Designing a nanobody against a winged helix-turn-helix transcriptional regulator

The target is a winged helix-turn-helix transcriptional regulator from unclassified Chloroflexota, possibly a single domain of it.

Target sequence: MKQLVLDNVAHRVWLGAEEILLTPREFAVLSYLIRYTGRLVTDTELLSVIWGSDDVIGDAALRTVIKRLRRKLGDDPKHPRYITTVWGHGYRFERQIE

Starting nanobody (the binder), numbered sequentially along the chain: EVQLVESGGGLVQPGGSLRLSCTTSTSLSDIDRAGWYRQAPGKQRELVASINFADIIKYADSMKGRFTISRDNARNTVFLEMNNLTTEDTAVYYCNALLPDSGNRLRDYWGQGTQVTVSS

Folding the sequences together gives this model.
């Protein structure tokens, strides 16, 4: 069974033996969601922490990052293994059970 | 309660340099985003620079190339290196940390501020 492993010092990610290449922002979003596994992380929180607090960045940028993350992880939004959308609120990283 | 203590402000001539430090009472690894804001007389507090837990850095456009934000997790310290200072950089500089409070709600914490004065 493939496991997701993050190296927060080197900013590197593996799914099983395969390294998943993420942009800095994709890594930051994934890492932040994992840091708060099981907790709802709102759109506003992600935009504030990852994009900064000096303006309102449209939800489109965040949705694009989430879409790319799901594609790179092989995650299905209809049956998510990793990232669940909580519609109207944000996202949650699911606890990984062997 | 998270406490932030700034140091390194003072009087400097135009063209000069200063290094601001902000020591945090909590581990920097627990802080989601840290940064520096400033407020000049008669102006609103504005972002200078921020660095988040994943080392994504943002600078206000007017500070690009002159200012450098960094952090030292071992010392729980965030730095702001300021070069080529002008009188327009005169302000109170505030350290900021963003992390959840005890109710798991994201909250900004602020230091007391340190004065930077650029004058000949």
């Amino acid at each position: 069974m493939k496991q997701l492993v993050l190296d927060n010092v080197a900013h590197r990610v593996w799914l099983g033996a395969e390294e998943i290449l993420l942009t800095p922002r994709e890594f930051a979003v994934l890492s932040y969601l994992i840091r708060y596994t099981g907790r709802l992380v709102t759109d506003t929180e992600l935009l504030s922490v990852i994009w900064g607090s000096d303006d309102v960045i449209g939800d489109a940028a965040l949705r694009t990052v989430i879409k790319r993350l799901r594609r790179k992880l092989g995650d299905d939004p209809k049956h998510p293994r990793y990232i669940t959308t909580v519609w109207g609120h944000g996202y949650r990283f699911e606890r990984q059970i062997e | 309660e998270v406490q932030l203590v700034e140091s390194g402000g003072g009087l400097v001539q135009p063209g000069g340099s200063l290094r601001l430090s902000c020591t945090t009472s909590t581990s920097l690894s627990d802080i989601d985003r840290a940064g520096w804001y400033r407020q000049a007389p008669g102006k609103q507090r504005e972002l200078v620079a921020s660095i988040n837990f994943a080392d994504i850095i943002k600078y206000a456009d007017s500070m690009k190339g002159r200012f450098t934000i960094s952090r030292d997790n071992a010392r729980n310290t965030v730095f702001l290196e300021m070069n080529n200072l002008t009188t327009e950089d005169t302000a109170v500089y505030y350290c900021n940390a963003l992390l959840p409070d005890s109710g798991n709600r994201l909250r900004d914490y602020w230091g007391q501020g340190t004065q930077v004065t650029v004058s000949s």

All structures and binding effects here are computed predictions, and it would take experiments to confirm them.

What does N104Y, in the binder's CDR3, do to the starting design? The predicted effect is strongly negative. The binder's Asn104 only grazes Arg39, in a loop of the target, and with tyrosine in its place the complex cannot be modelled reliably. So faint a contact does not explain so large a loss, though a bulky ring may disturb the shape of CDR3. The starting sequence remains the working design.

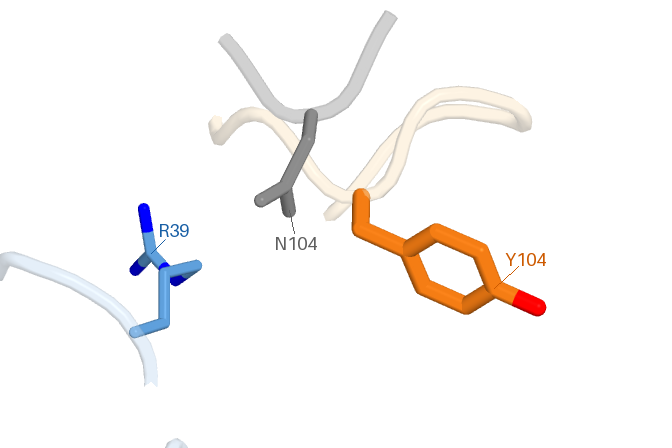
N104Y laid onto the earlier design's pose near target Arg39, with the old side chain in gray, the new one in orange and target residues in blue. Only one of the repeated predictions is pictured each time, with dashes for its possible hydrogen bonds; the discussion ignores those that don't recur across predictions.

How does P100L, also in CDR3, compare with the working design? The predicted effect is about neutral. Pro100 rests against the target's Tyr36, and the longer leucine keeps that contact while reaching Arg39. Elsewhere, the binder's Asn104 gains a backbone hydrogen bond with target Arg39, and its Leu106 meets target Val49. The added contacts bring no clear advantage, and the mutation is set aside.

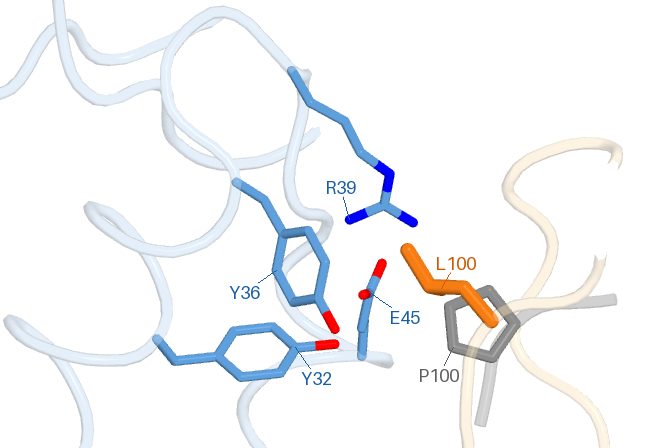
P100L with target Tyr32, Tyr36, Arg39 and Glu45.

What happens with N52D in CDR2? Its predicted effect is negative by a wide margin. The binder's Asn52 hydrogen-bonds to the backbone of target Val49, whereas the aspartate variant has no dependable pose. Aspartate is nearly the same shape, but it is charged and its side chain cannot donate a hydrogen bond. The position therefore probably needs a neutral donor, and Asn52 stays.

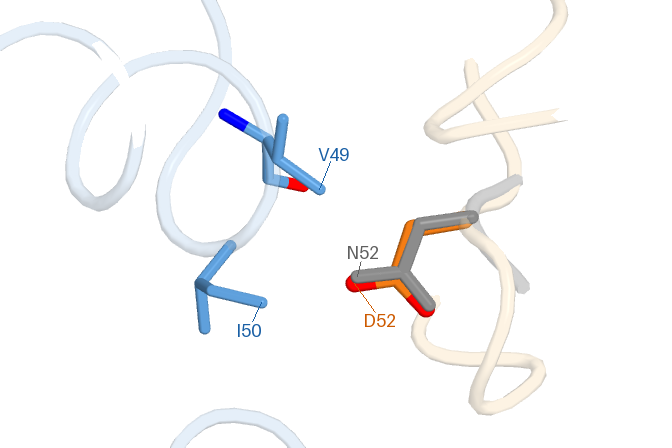
N52D laid onto the earlier design's pose, with target Val49 and Ile50.

How does the design respond to I31F in CDR1? The round has a large negative predicted effect. The binder's Ile31 makes only marginal contact with target Arg35, and phenylalanine leaves the binding arrangement uncertain. The isoleucine may matter more for supporting its own loop, in a space that suits a ring poorly. It is retained.

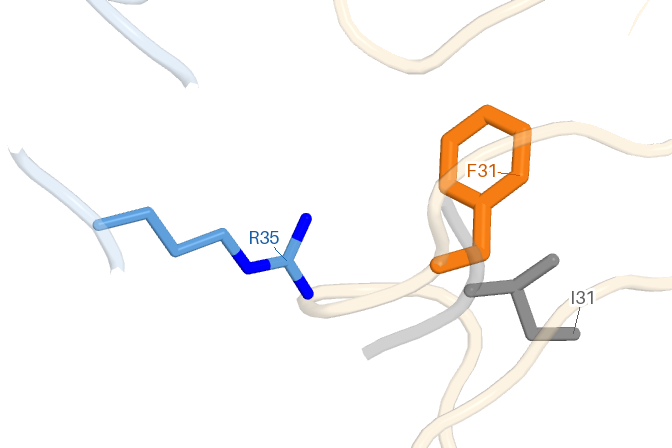
I31F laid onto the earlier design's pose, with target Arg35.

What about N104A, a small side chain at the CDR3 position tested earlier? Here too the predicted effect is strongly negative. Asparagine's light contact with target Arg39 again gives way to a complex that cannot be placed with confidence. Since both a larger and a smaller residue do badly, bulk alone is not the explanation. Asparagine's polar group or backbone preferences may help shape the loop, and the working design keeps it.

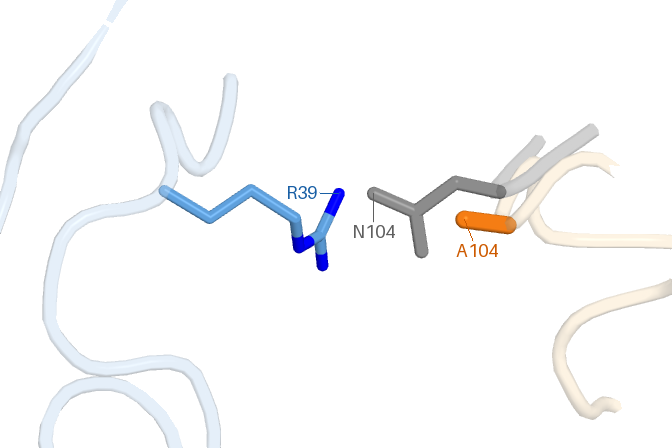
N104A laid onto the earlier design's pose, with target Arg39.

Where does D30H in CDR1 leave the design? The predicted effect is negative. The binder's Asp30 sits at the edge of contact with target Arg35, and the histidine variant yields no trustworthy pose. Opposite charges attract even without close contact, so removing an acid near this arginine could account for the loss. The mutation is dropped.

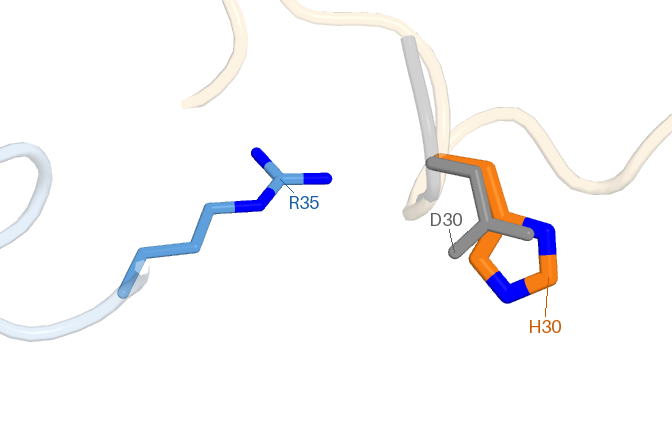
D30H with target Arg35.

What follows from D55R in CDR2? A strongly negative effect is predicted. The binder's Asp55 just brushes His11, on a strand of the target, and with arginine the pose becomes unreliable. The mutation both reverses the charge and lengthens the side chain, and this round cannot tell which matters. Asp55 remains.

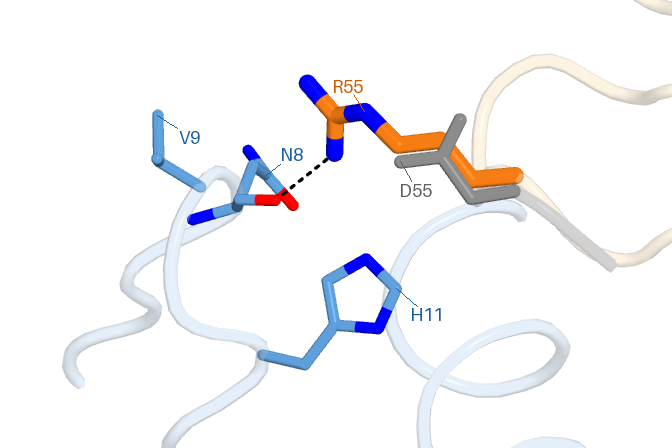
D55R with target Asn8, Val9 and His11.

What does D108H in CDR3 do? The predicted effect is positive. Neither aspartate nor histidine makes lasting contact with the target, so the contacts do not explain the gain. It might come from a change in the loop's conformation, or from having less negative charge facing a site that includes the target's acidic Glu45 and Asp54. The D108H variant becomes the working design.

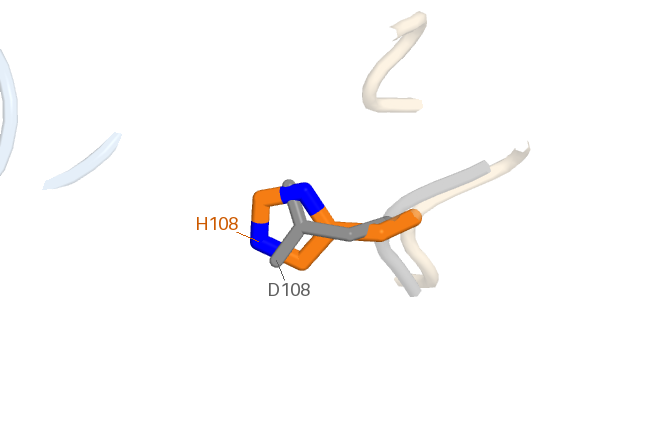
D108H, with no target residue close enough to be drawn.

How does D32E in CDR1 fare against this working design? The predicted effect is essentially neutral. The binder's Asp32 forms a salt bridge with target Arg35, hydrogen-bonds to target Tyr32 and Tyr36, and lies against both rings and Val49. Glutamate keeps the salt bridge, the bond to Tyr36 and the packing with Tyr32 and Val49, but loses the bond to Tyr32.

Nearby, the binder's Arg33 gains hydrogen bonds to the backbone of target Val49 and Ile50, and its Leu98 meets target Ser48. Its Phe53 and Pro100 lose touch with target Ser31 and Tyr36, respectively. The gains and losses seem to cancel, and the mutation is not adopted.

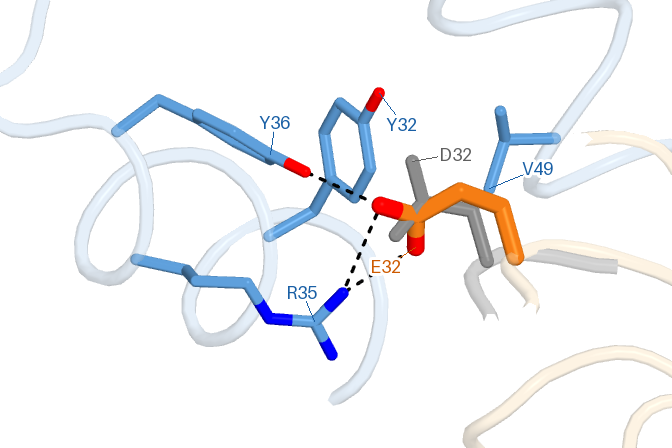
D32E with target Tyr32, Arg35, Tyr36 and Val49.

What is the result of I31T in CDR1? The predicted effect comes out negative. Threonine, like isoleucine, hardly reaches target Arg35, while the binder's Arg33 gains a salt bridge and its Tyr37 a hydrogen bond, both with target Asp54. These contacts do not account for a loss. Taken with I31F, the result suggests that the loop prefers a medium-sized aliphatic side chain here, and Ile31 stays.

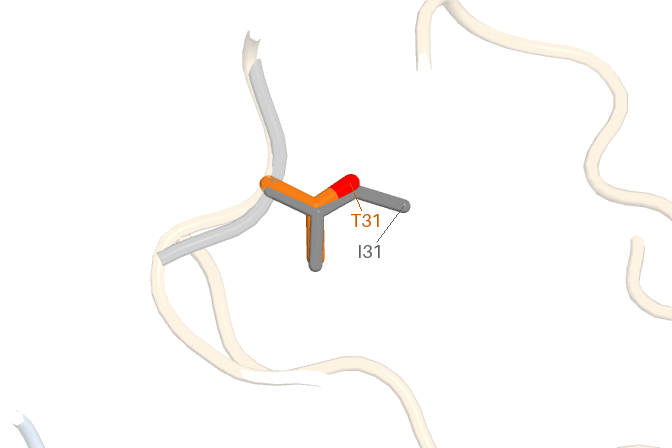
I31T, with no target residue close enough to be drawn.

What does L106E in CDR3 change? It has a strongly negative predicted effect. The binder's Leu106 lies against Glu45 and Val49 on a target helix, while glutamate holds no stable contact. It probably suffers both from repulsion by Glu45 and from being a poor partner for nonpolar Val49. The binder's Arg107 gains a salt bridge with target Glu45, and its Arg33 trades a backbone partner, target Ser48, for Val49. The binder also loses the Asp32 hydrogen bond to target Tyr36 and the Phe53 contact with target Ser31. Leucine is kept.

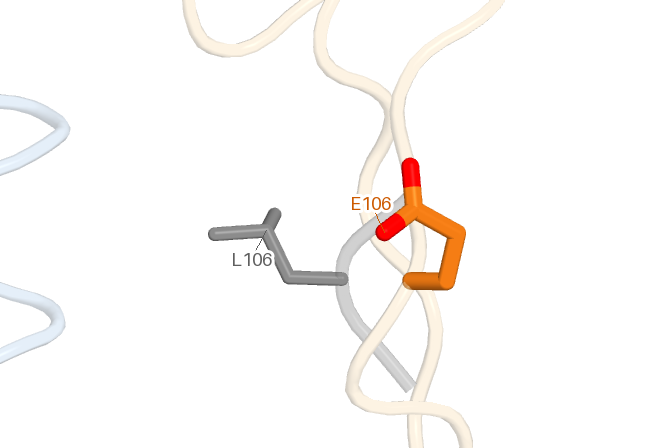
L106E, with the old binder laid onto the new pose and no target residue close enough to be drawn.

How does I56Y in CDR2 turn out? The effect predicted is large and negative. The binder's Ile56 leans on target Arg25. Tyrosine does too, adding a hydrogen bond to it and a contact with target Ile50, while the binder's Arg33 and Leu98 gain contacts with target Val49 and Ser48, respectively. However, the binder's Phe53 pulls away from target Ala28 and Ile50, and its Lys58 from target Gly52. The new ring apparently crowds Phe53 out of part of its nonpolar seat, so the mutation is discarded.

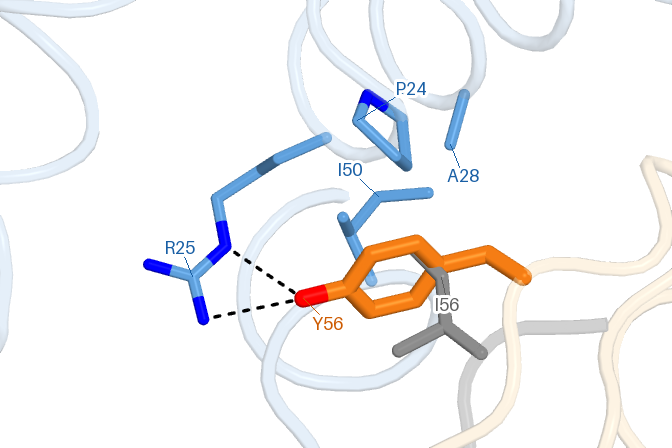
I56Y with target Pro24, Arg25, Ala28 and Ile50.

What comes of L98F in CDR3? The predicted effect is negative. The binder's Leu98 skims target Ser48 and Val49, whereas phenylalanine presses against Val49. The contacts from binder Arg33 and Tyr37 to target Asp54 also reappear. The contacts give no clear reason for the loss, although the larger ring may shift how the binder sits. The working design is unchanged.

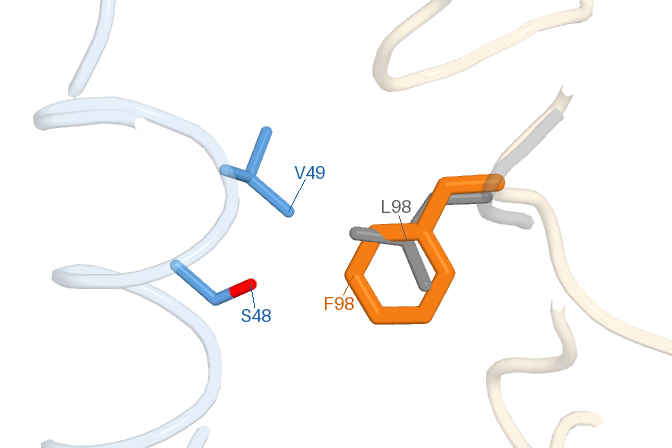
L98F with target Ser48 and Val49.

What about D55Q in CDR2? The predicted effect is close to nil. Aspartate's faint contact with target His11 disappears, and glutamine finds no consistent partner. Neither that contact nor the negative charge seems necessary, so the earlier trouble with D55R more likely came from arginine's own charge or size. With nothing gained, Asp55 stays.

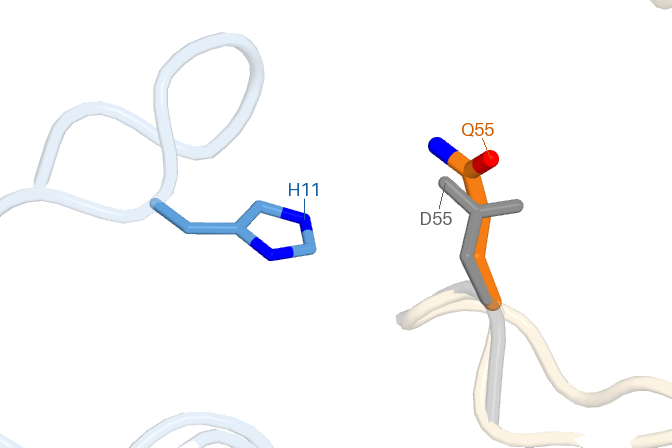
D55Q with target His11.

How does A54F in CDR2 compare? This round's predicted effect is strongly negative. The binder's Ala54 fits against Ala28 on a target helix. Phenylalanine keeps that contact and extends to target His11 and Phe27, and binder Arg33 and Tyr37 again engage target Asp54. Meanwhile the binder's Phe53 loses target Ala28 and Ser31, and its Ile56 loses target Arg25. As with I56Y, a large neighbor seems to unseat Phe53, and the mutation is rejected.

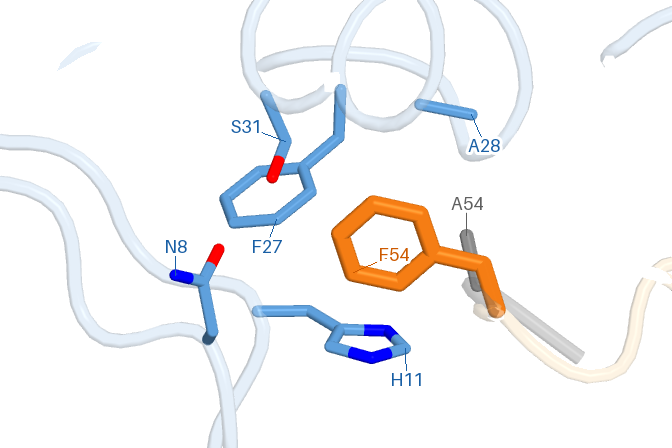
A54F with target Asn8, His11, Phe27, Ala28 and Ser31.

What does P100L do now that the working design carries D108H? This time the predicted effect is positive. As before, leucine preserves proline's contact with target Tyr36 and adds Arg39, although the binder's Asp32 loses its hydrogen bond to target Tyr32. Leucine may cover the tyrosine ring better or let CDR3 settle differently. Because the same mutation was neutral earlier, the benefit may depend on His108 or reflect variation between predictions. The working design becomes D108H + P100L.

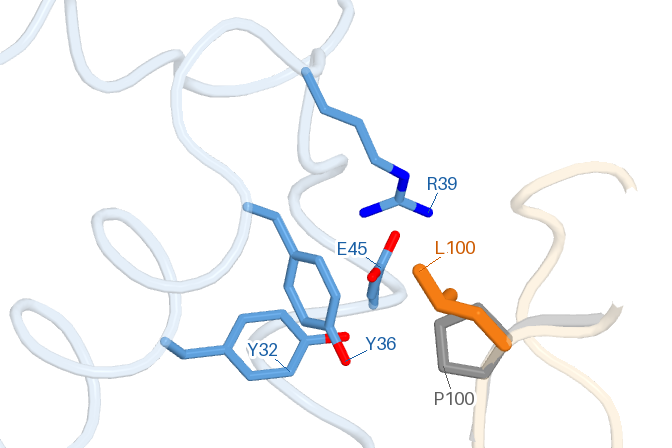
P100L with target Tyr32, Tyr36, Arg39 and Glu45.

What happens when that position is changed again, with L100E? The predicted effect is negative, and large. The binder's Leu100 lies against target Tyr36 and Arg39, but no credible pose emerges with glutamate. An acid could in principle pair with the arginine, yet both residues tolerated here, proline and leucine, are nonpolar. Covering Tyr36 appears to matter more than matching the charge, and Leu100 is retained.

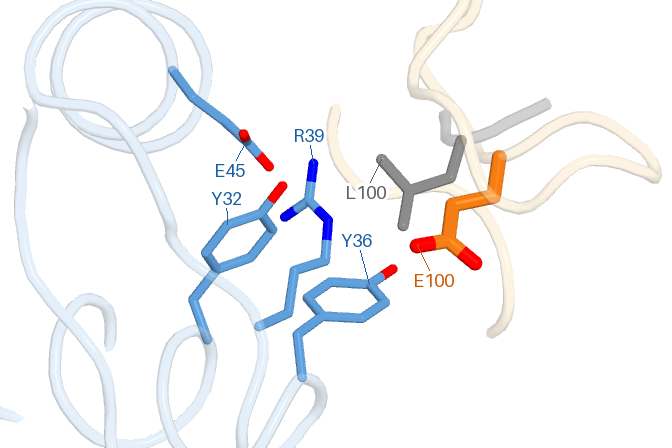
L100E laid onto the earlier design's pose, with target Tyr32, Tyr36, Arg39 and Glu45.

How does S29R in CDR1 affect the design? The predicted effect is roughly neutral. Serine and arginine at this binder position make the same backbone hydrogen bond with target Arg35. A bond made through the main chain can survive a very different side chain, which probably explains the tolerance. The mutation is not carried forward.

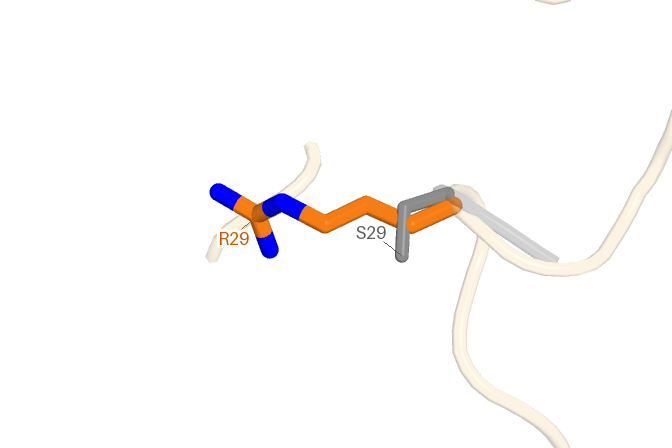
S29R, with no target residue close enough to be drawn.

What is the outcome of D32P in CDR1? A positive effect is predicted. Proline keeps aspartate's packing against target Tyr32 and Val49, but gives up the salt bridge with Arg35 and all contact with Tyr36. The binder also loses the Ser29 backbone bond to target Arg35, the Arg33 bond to the side chain of target Ser48, and the Leu100 contact with target Arg39.

In exchange, the binder's Arg33 gains hydrogen bonds to the backbone of target Val49 and Ile50. Those bonds also appeared with the neutral D32E, so they are unlikely to be the whole reason. Proline may additionally stiffen CDR1 and offer a nonpolar surface where an acid had to shed water. The mutation joins the working design.

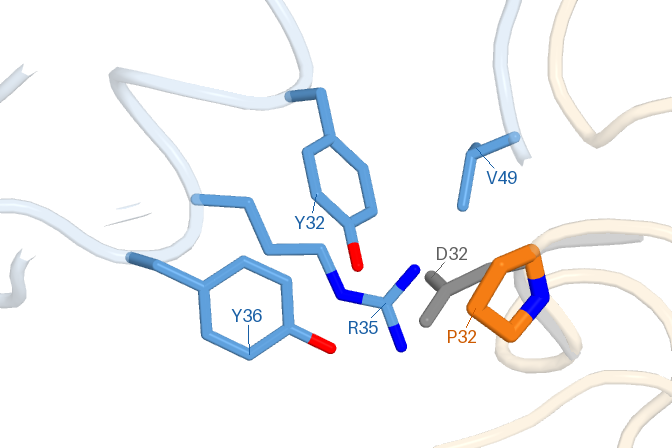
D32P with target Tyr32, Arg35, Tyr36 and Val49.

The best design overall is D32P + P100L + D108H. Its predicted effect relative to the start is strongly positive, and its interface is modelled with confidence.

Its sequence is: EVQLVESGGGLVQPGGSLRLSCTTSTSLSDIPRAGWYRQAPGKQRELVASINFADIIKYADSMKGRFTISRDNARNTVFLEMNNLTTEDTAVYYCNALLLDSGNRLRHYWGQGTQVTVSS

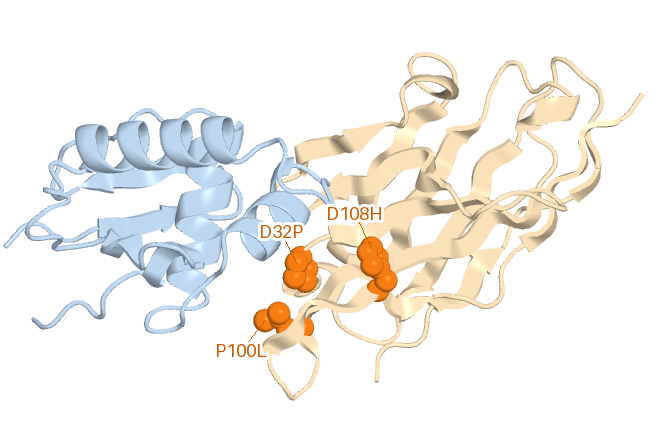
The whole final complex, with the target in pale blue, the binder in pale orange and the side chains that differ from the start as orange spheres.

The predictions favor a binder that covers the target's helical surface around Ala28, Ser31, Tyr32, Val49 and Ile50. The binder's aromatic Phe53 spans this patch, flanked by a small Ala54 and an aliphatic Ile56, while Pro32 adds compact nonpolar contact with target Tyr32 and Val49. Hydrogen-bond donors complete the core, with binder Arg33 engaging the backbone of target Ser48, Val49 and Ile50, and binder Asn52 that of Val49. Phe53 and Arg33 were never mutated, so their importance is inferred from their contacts.

In the binder's CDR3, the predictions favor leucines at position 98 beside target Ser48, at 100 against Tyr36 and at 106 against Glu45 and Val49. They also favor keeping the binder's Asp30, Ile31 and Asn104, and prefer histidine to aspartate at 108, although these residues have limited or no target contact. Binder position 29 accepts arginine, and 55 accepts glutamine.

The changes to avoid, by these predictions, are acids at binder positions 52, 100 and 106, arginine at 55, and aromatic rings at 31, 54, 56, 98 and 104. New contacts to target Asp54 appeared only in variants that fared worse, and the salt bridge to target Arg35 could be given up. What the predictions favor most consistently is an undisturbed nonpolar core with hydrogen bonds to the target's backbone beside it.